The target is a glutathione S-transferase N-terminal domain-containing protein from Gammaproteobacteria.

Target sequence: MILKFLRNAIGMLVAFISFLTLPKKKQRSIEEQQVVNAEAEKLKLYQFYGCPFCIKTRRIIYKLDLPIEYRGAQEGSEYRIELQNEGGMVQVPCLRIEKEDGVEWLYESSAIIDYLETKFA

Starting binder sequence: QDPVDALLDFLGEDLPMILDAEEVPDPEARAELKAIAAEWFALRADPNATRKQLRAVRRRYRRLLRGYPEAYEDFNWWGYQ

The two are predicted to dock like this:
């Protein structure tokens, strides 16, 4: 109980520090950004605001200027139920990747960051 | 290294390896967890260590924690909120 409270408090503090220290966004032409925005619409990030792994992922998303929808998977959220039932486990961050032949659920922040940097850097 | 990225790495990856062994009541299991944590920190300090090696050590730690549900939940706490 008390350890979980402290982890939550630290996570919220670090999320605030992360907001104040965000990196510069990648610059693209209007046309290039429109293509990126269309691709980003196929992506959803299941996450928790104060999770260090989620914060790290969100910093990369911001740096790459990707308008990816964030879906909070906290207790009581319909996205938590979806993550469990369709993704297979309640673990964040998780990137839902919509493809022509289905949906991929990509777990692990390092894998998600590698995917995003490869596709959008 | 960006100081914020270093802090996030510490909080997410390193801090659980320090804290969660102390929640395990069996002294033999606790000693084994601490030994695995020592391997983790040795690899973290090794410039030649791969992410695959780090993931393998972390997987061993998590697997042992599964026998201790409260410690396992706290190790994974960031993902259950």
């Amino acid at each position: 109980m008390i350890l979980k409270f402290l982890r939550n408090a630290i996570g919220m503090l670090v999320a605030f520090i992360s907001f104040l220290t965000l990196p510069k966004k990648k610059q693209r032409s209007i046309e290039e950004q429109q293509v990126v925005n269309a691709e980003a619409e196929k992506l959803k990030l299941y996450q928790f605001y104060g999770c260090p792994f989620c914060i790290k992922t969100r910093r990369i998303i911001y740096k790459l200027d990707l308008p990816i929808e964030y879906r909070g998977a906290q207790e009581g959220s319909e996205y938590r139920i979806e993550l469990q039932n369709e993704g297979g486990m309640v673990q964040v961050p998780c990137l839902r990747i919509e493809k022509e032949d289905g949906v991929e659920w990509l777990y692990e922040s390092s894998a998600i960051i590698d995917y995003l940097e490869t596709k959008f850097a | 290294q960006d100081p914020v990225d270093a802090l996030l790495d510490f909080l997410g990856e390193d801090l659980p390896m320090i804290l969660d062994a102390e929640e395990v009541p069996d002294p033999e299991a606790r000693a084994e967890l601490k030994a695995i944590a020592a391997e983790w920190f040795a690899l973290r300090a090794d410039p030649n260590a791969t992410r695959k090696q780090l993931r393998a050590v972390r997987r061993r730690y998590r697997r042992l924690l599964r026998g201790y549900p409260e410690a396992y939940e706290d190790f994974n706490w960031w993902g259950y909120q």

Every structure here is a computed model, and every effect on binding is a calculated judgement, taken from how a structure prediction model rated the interface; nothing was measured.

The first step makes two swaps in helix 4 of the binder, E73D and D74N. Together they are predicted to weaken binding, so the starting design remains the running best. Binder E73 had formed a salt bridge with target K4, and the backbone of D74 had hydrogen-bonded to target R7. Neither contact holds steadily afterward, and binder W77 also loses its touch on K4. Aspartate keeps the charge of glutamate but is shorter, which may be why it no longer reaches the lysine.

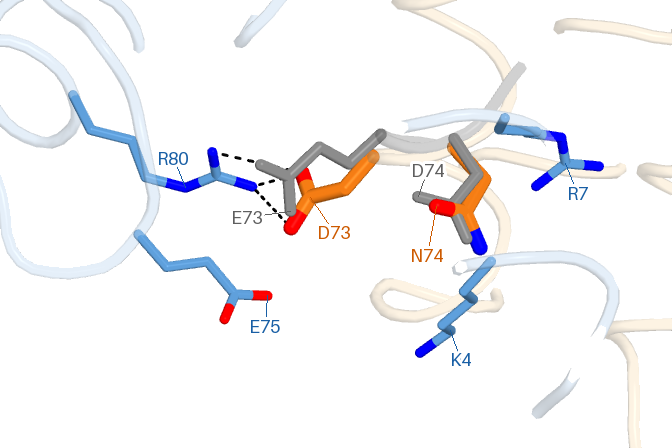
Close-up of E73D and D74N, with the old side chains in gray, the new ones in orange and target residues K4, R7, E75 and R80 in blue. In every panel, a dashed line is a polar contact in that particular model; the discussion ignores those that don't recur across predictions.

The next step turns to helix 1, with swaps E13Y and D20S. The pair is predicted to strengthen binding, and both swaps carry forward. Binder E13 had only rested against target F53; Y13 keeps that contact and adds a hydrogen bond to target S109. An aromatic ring with a polar hydroxyl plausibly suits this mixed spot. S20 gives up the salt bridge that D20 had made with target R7, a loss the design evidently tolerates. The two swaps were not tested apart.

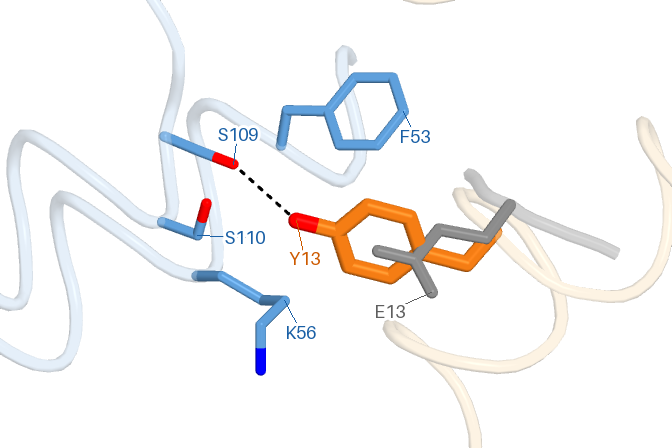
Close-up of E13Y beside target residues F53, K56, S109 and S110.

Now D74L in helix 4 is paired with Y80F in the loop at the binder's C-terminal end. The calculation disfavors the combination, and the running best stays as it was. L74 does gain contact with target R7, but F80 loses the light touch that Y80 had on target V90 and Q91. The whole pose also shifts, with helix 1 trading some contacts for others, so the contacts don't single out a cause.

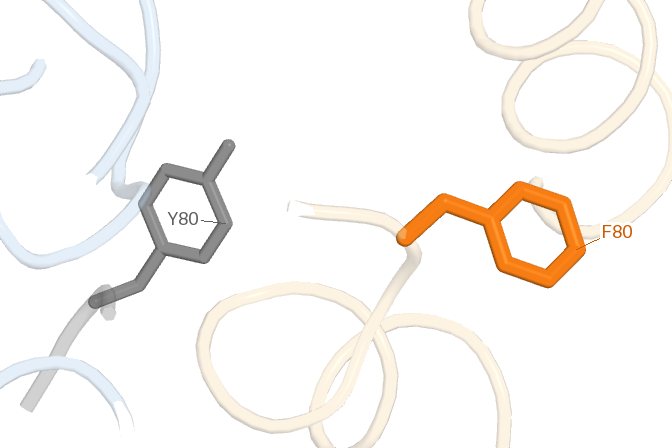
Close-up of Y80F, with no target residue near enough to be drawn.

L8T, in helix 1, comes with Q81Y, at the very last residue. Predicted affinity decreases, and neither swap is kept. Binder L8 had been nestled among target V14, P52, I55 and K56; T8 keeps only P52 and I55. Threonine is smaller and more polar, so it probably fills this greasy patch less well. Y81, meanwhile, gains a contact with target F48, which is not enough to offset the decline.

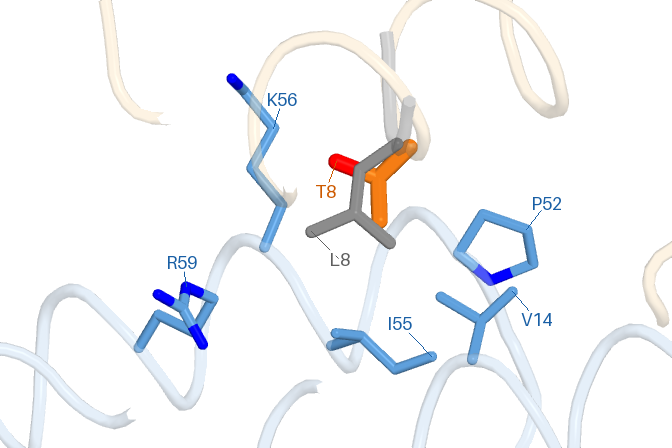
Close-up of L8T with target residues V14, P52, I55, K56 and R59.

The same helix 1 position is changed again, this time as L8F, alongside R62Q in helix 3. This is computed to be strongly unfavorable, and the running best is unchanged. The model no longer settles on a clear way for the binder to dock, so the new contacts can't be read. What was at stake is known: L8's hydrophobic contacts, and a salt bridge from binder R62 to target E108. Phenylalanine may be too bulky for the leucine's place, but glutamine also removes a charge, and the step cannot separate the two.

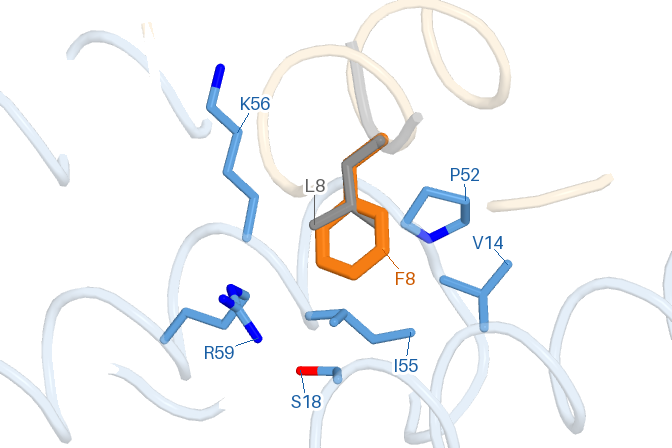
Close-up of L8F with target residues V14, S18, P52, I55, K56 and R59.

Y13R in helix 1 is next, together with Y80F in the C-terminal loop. The pair is predicted to weaken binding and is dropped. R13 still lies against target F53 but has lost the hydrogen bond to target S109. F80 holds on to target Q91 this time. The pose moves as well, and binder R51 loses its salt bridge with target D114, a loss that may matter more than either swapped side chain.

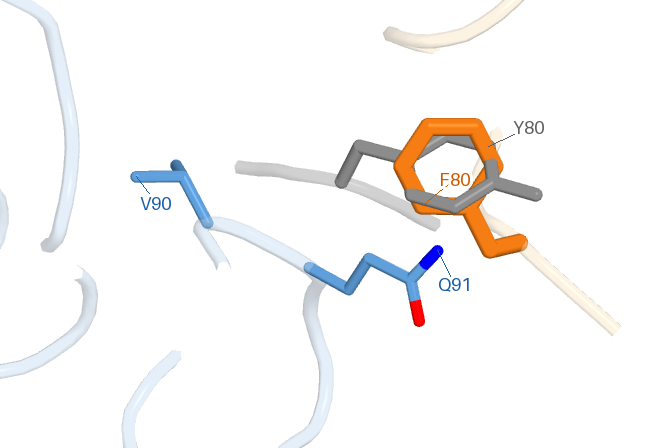
Close-up of Y80F with target residues V90 and Q91.

Two hydrophobic residues of helix 1 change in the next step, V4P and L11A. The calculation disfavors this heavily, and both are left out. V4 had touched target S18, T21 and R59, while L11 had touched V14. No reliable docked arrangement emerges afterward. Alanine offers much less hydrophobic surface than leucine, and proline is a rigid replacement for valine; either could contribute, but the step doesn't say which.

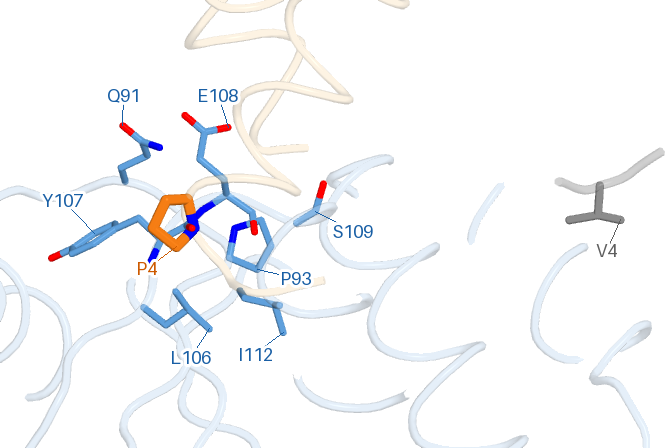
Close-up of V4P with target residues Q91, P93, L106, Y107, E108, S109 and I112.

G12A, in helix 1, joins D74T, in helix 4. Predicted affinity increases, and this version becomes the running best. Binder G12 had been only loosely near target P52 and F53; A12 makes firm contact with both. The added methyl group is small and nonpolar, a reasonable match for a proline and a phenylalanine. T74 has no lasting contact with the target, so its share in the gain is unclear.

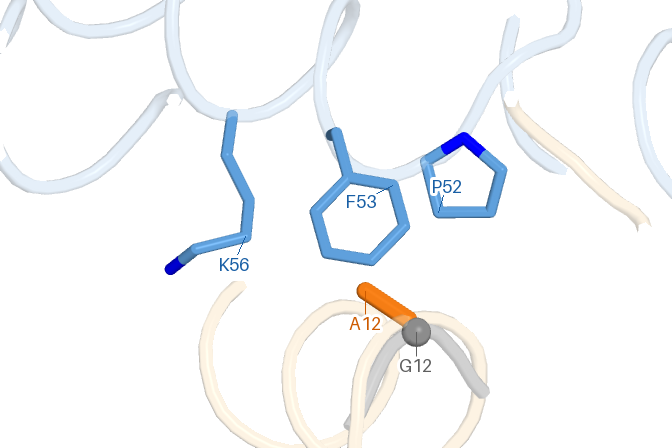
Close-up of G12A beside target residues P52, F53 and K56.

The C-terminal loop now takes both swaps, W78N and Q81M. They are computed to be strongly unfavorable, and the running best stands. Binder W78 had covered target R7, I10, P52 and F53, and N78 keeps none of these steadily. Asparagine is small and polar, so it likely cannot replace so broad an aromatic surface. M81 picks up target F48, and neighboring W77 moves onto P52 and F53, yet binder R51 loses contacts with S110, I113 and D114 as the pose shifts.

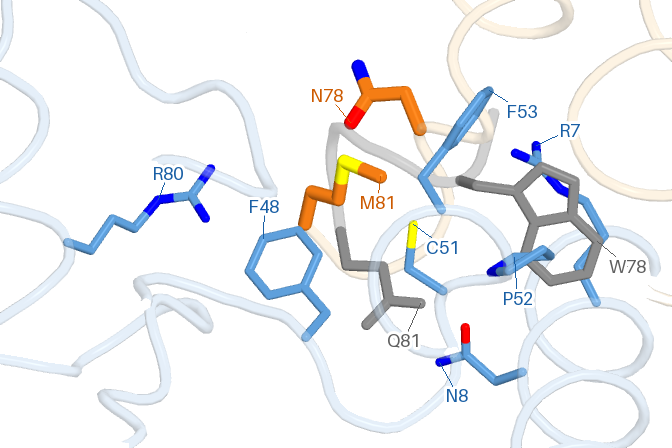
Close-up of W78N and Q81M with target residues R7, N8, F48, C51, P52, F53 and R80.

Next come D2L, in the loop before helix 1, and W77I, in the C-terminal loop. The pair is favored by the calculation and carried forward. L2 gives up a salt bridge between D2 and target R59, leaving only a faint touch there. I77 keeps the backbone hydrogen bond and the contact with target R7, and adds target L3. A compact aliphatic side chain seems to suit L3. Elsewhere, the side chain of Q81 now hydrogen-bonds to the backbone of target V92.

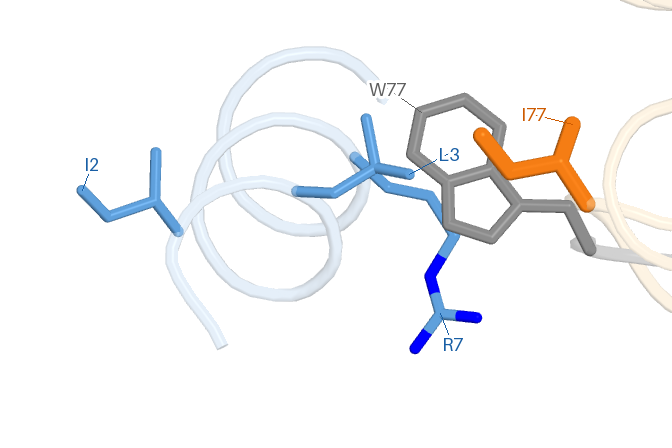
Close-up of W77I with target residues I2, L3 and R7.

Y13E returns helix 1 to its original residue at that position, and F41Y alters helix 2. Predicted affinity is essentially unchanged, and the running best is retained. E13 still touches target F53 and exchanges the hydrogen bond to S109 for a salt bridge with target K56, a sensible pairing of opposite charges. Residue 41 has no steady target contact either way.

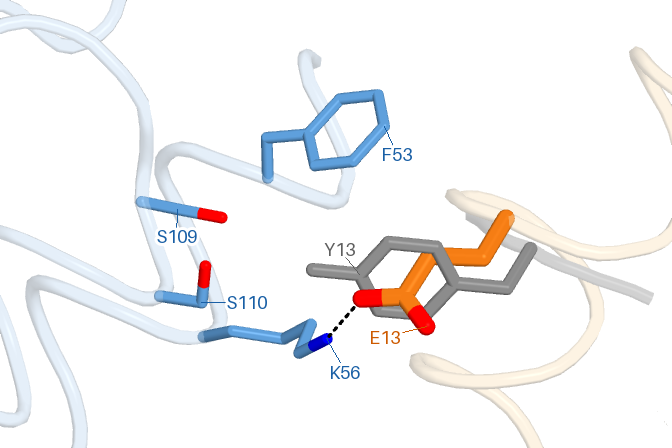
Close-up of Y13E with target residues F53, K56, S109 and S110.

L11W, in helix 1, is combined with R55T, in helix 3. Binding is predicted to weaken greatly, and neither swap is adopted. W11 holds target I10 and P52 but loses V14. The change at 55 is starker: the arginine had a salt bridge with target D114, a hydrogen bond to S110 and contact with A111, while T55 has nothing lasting. Threonine carries no charge to pair with D114, which may explain much of the drop.

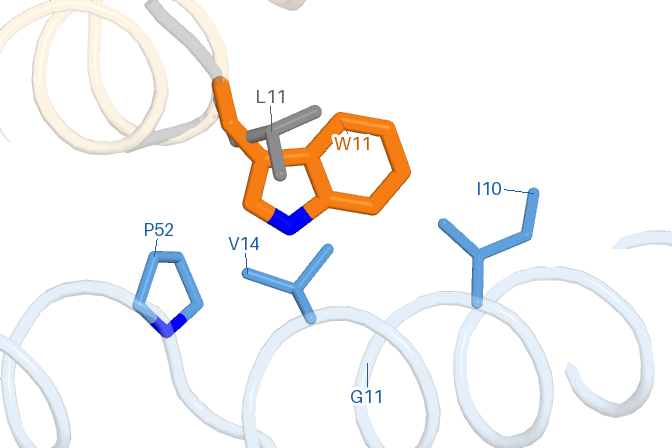
Close-up of L11W with target residues I10, G11, V14 and P52.

Position 55 changes again as R55F, now with V4N in helix 1. This too is strongly disfavored by the calculation, and the running best remains. F55 keeps contact with target S110 only. N4 swaps hydrophobic contact with target I17 for a hydrogen bond to T21. Phenylalanine has size but no charge, so the lost salt bridge to D114 is again a likely factor, though the change at V4 may add to it.

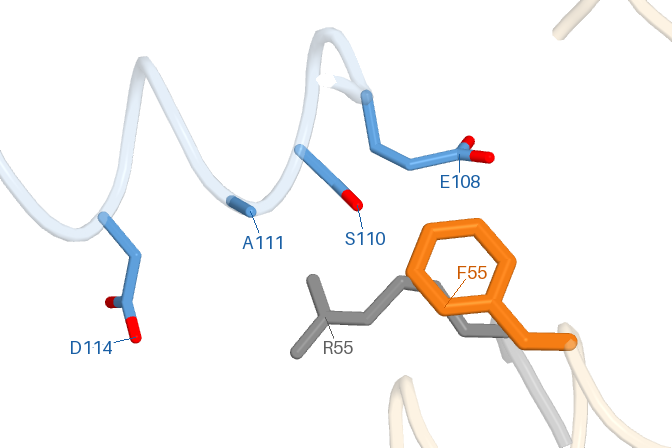
Close-up of R55F with target residues E108, S110, A111 and D114.

S20A, in helix 1, goes with Q81D, at the C-terminal end. Together they are predicted to strengthen binding, and both are kept. Q81 had touched target F53 and hydrogen-bonded to S109 and to the backbone of V92. D81 gives up V92 but hydrogen-bonds to both the side chain and the backbone of S109, and also touches F53 and E108. A short, charged side chain appears to suit this polar corner. Residue 20 touches nothing before or after.

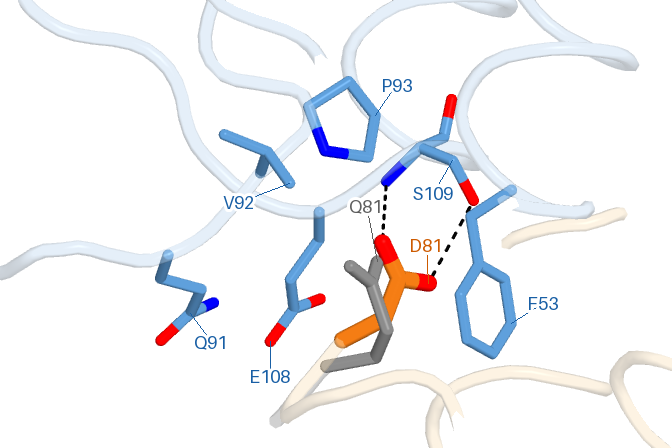
Close-up of Q81D with target residues F53, Q91, V92, P93, E108 and S109.

L7A and L11I both trim or reshape helix 1. The calculation sees practically no difference, and the running best is not replaced. L7 had only grazed target V14, so A7 gives up little. I11 loosens the contacts that L11 had made with target I10 and V14, while V4 moves from I17 to T21. Isoleucine is as hydrophobic as leucine, which may be why the change is tolerated.

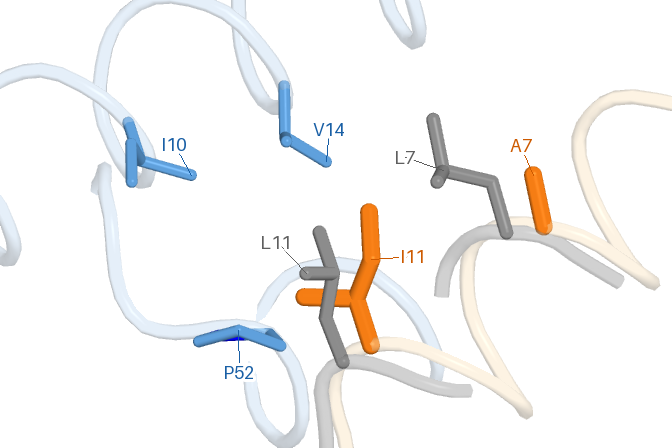
Close-up of L7A and L11I with target residues I10, V14 and P52.

In the C-terminal loop, I77P is paired with D81Q. This is computed to be strongly unfavorable, and the running best holds. P77 keeps target R7, including the backbone hydrogen bond, but loses L3. Q81 makes no steady contact at all, so the hydrogen bonds to S109 vanish. Glutamine is polar but uncharged, and that may be part of the problem; the proline could contribute too.

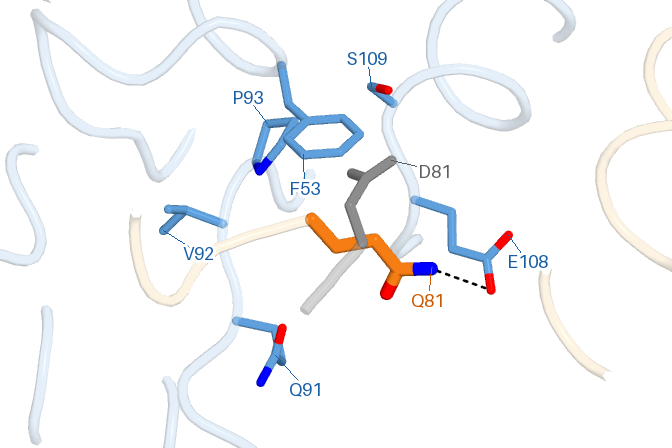
Close-up of D81Q with target residues F53, Q91, V92, P93, E108 and S109.

A12M, in helix 1, comes with R51Y, in helix 3. Predicted affinity falls sharply, and both are discarded. M12 actually touches more of the target, adding P52 and K56 to F53. Y51, however, keeps only contact with target I113 and D114, where R51 had also formed salt bridges with D114 and E117. Tyrosine has no positive charge for those two acids, a probable reason for the fall.

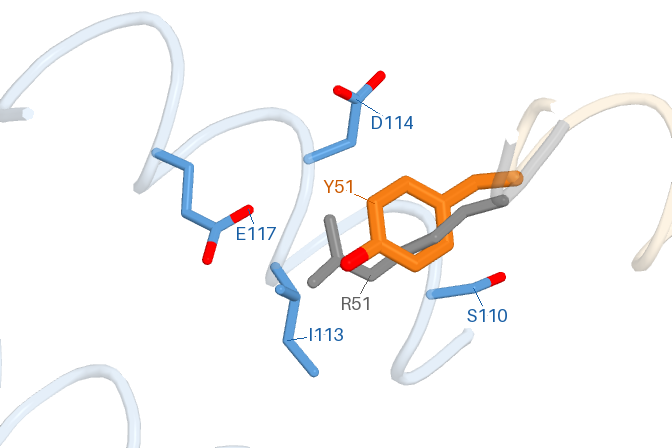
Close-up of R51Y with target residues S110, I113, D114 and E117.

L7I, in helix 1, is joined by D81S, in the C-terminal loop. The pair is predicted to weaken binding by a wide margin, and the running best stays in place. I7 grazes target V14 just as L7 did. S81 stays near S109 and its neighbors but has no firm contact, and both hydrogen bonds are gone. Serine is small and polar yet uncharged, so aspartate's charge may matter here.

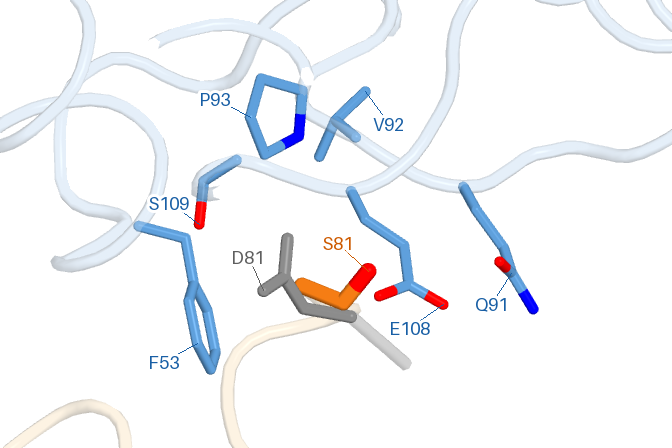
Close-up of D81S with target residues F53, Q91, V92, P93, E108 and S109.

The overall best is therefore the design that took on S20A and Q81D. Against the start it carries D2L, G12A, E13Y, D20A, D74T, W77I and Q81D, and its computed improvement is large.

Final binder sequence: QLPVDALLDFLAYDLPMILAAEEVPDPEARAELKAIAAEWFALRADPNATRKQLRAVRRRYRRLLRGYPEAYETFNIWGYD

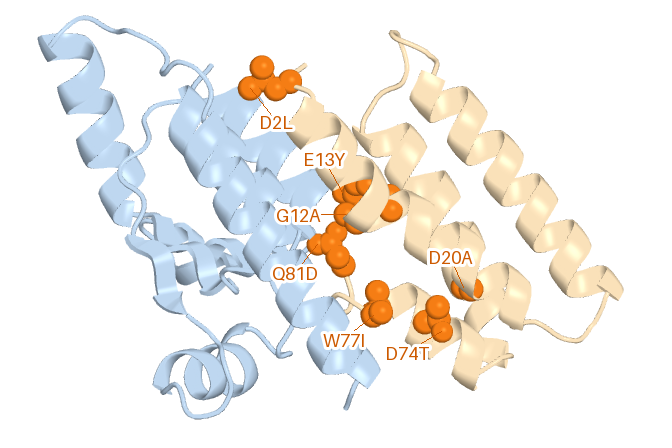
The whole final complex, with the target in pale blue, the binder in pale orange and the side chains that differ from the start as orange spheres.

What do the predictions favor against this target? Along helix 1, they favor hydrophobic side chains of the right size. Leucine at 8 serves the patch of V14, P52, I55 and K56 better than threonine or phenylalanine did in their steps. Valine at 4 and leucine at 11 also look worth keeping, although isoleucine at 11 was tolerated. Alanine at 12 suits P52 and F53; more contact from methionine did not rescue its step. Position 13 is flexible: tyrosine and glutamate both work in the later design, while arginine appeared only in a weaker one.

In helix 3, arginines at 51 and 55 face the target's acidic D114 and E117. Every step that replaced one was much worse, so a positive charge seems valuable, though a partner swap was always present.

In the C-terminal loop, the predictions favor a broad aromatic at 78, isoleucine at 77 and aspartate at 81, where it meets S109. Tyrosine, methionine, glutamine and serine at 81 all appeared in losing steps. Tyrosine at 80 is also the safer choice, since both steps with phenylalanine there lost.

What to avoid is uncharged replacements for the helix 3 arginines, a small polar residue at 78, and polar or oversized ones at 8. Not every salt bridge is precious, however: those of D2 and D20 were lost in steps that improved. Nor does a new contact guarantee a gain. Because swaps came in pairs, these lessons are leads to test one at a time.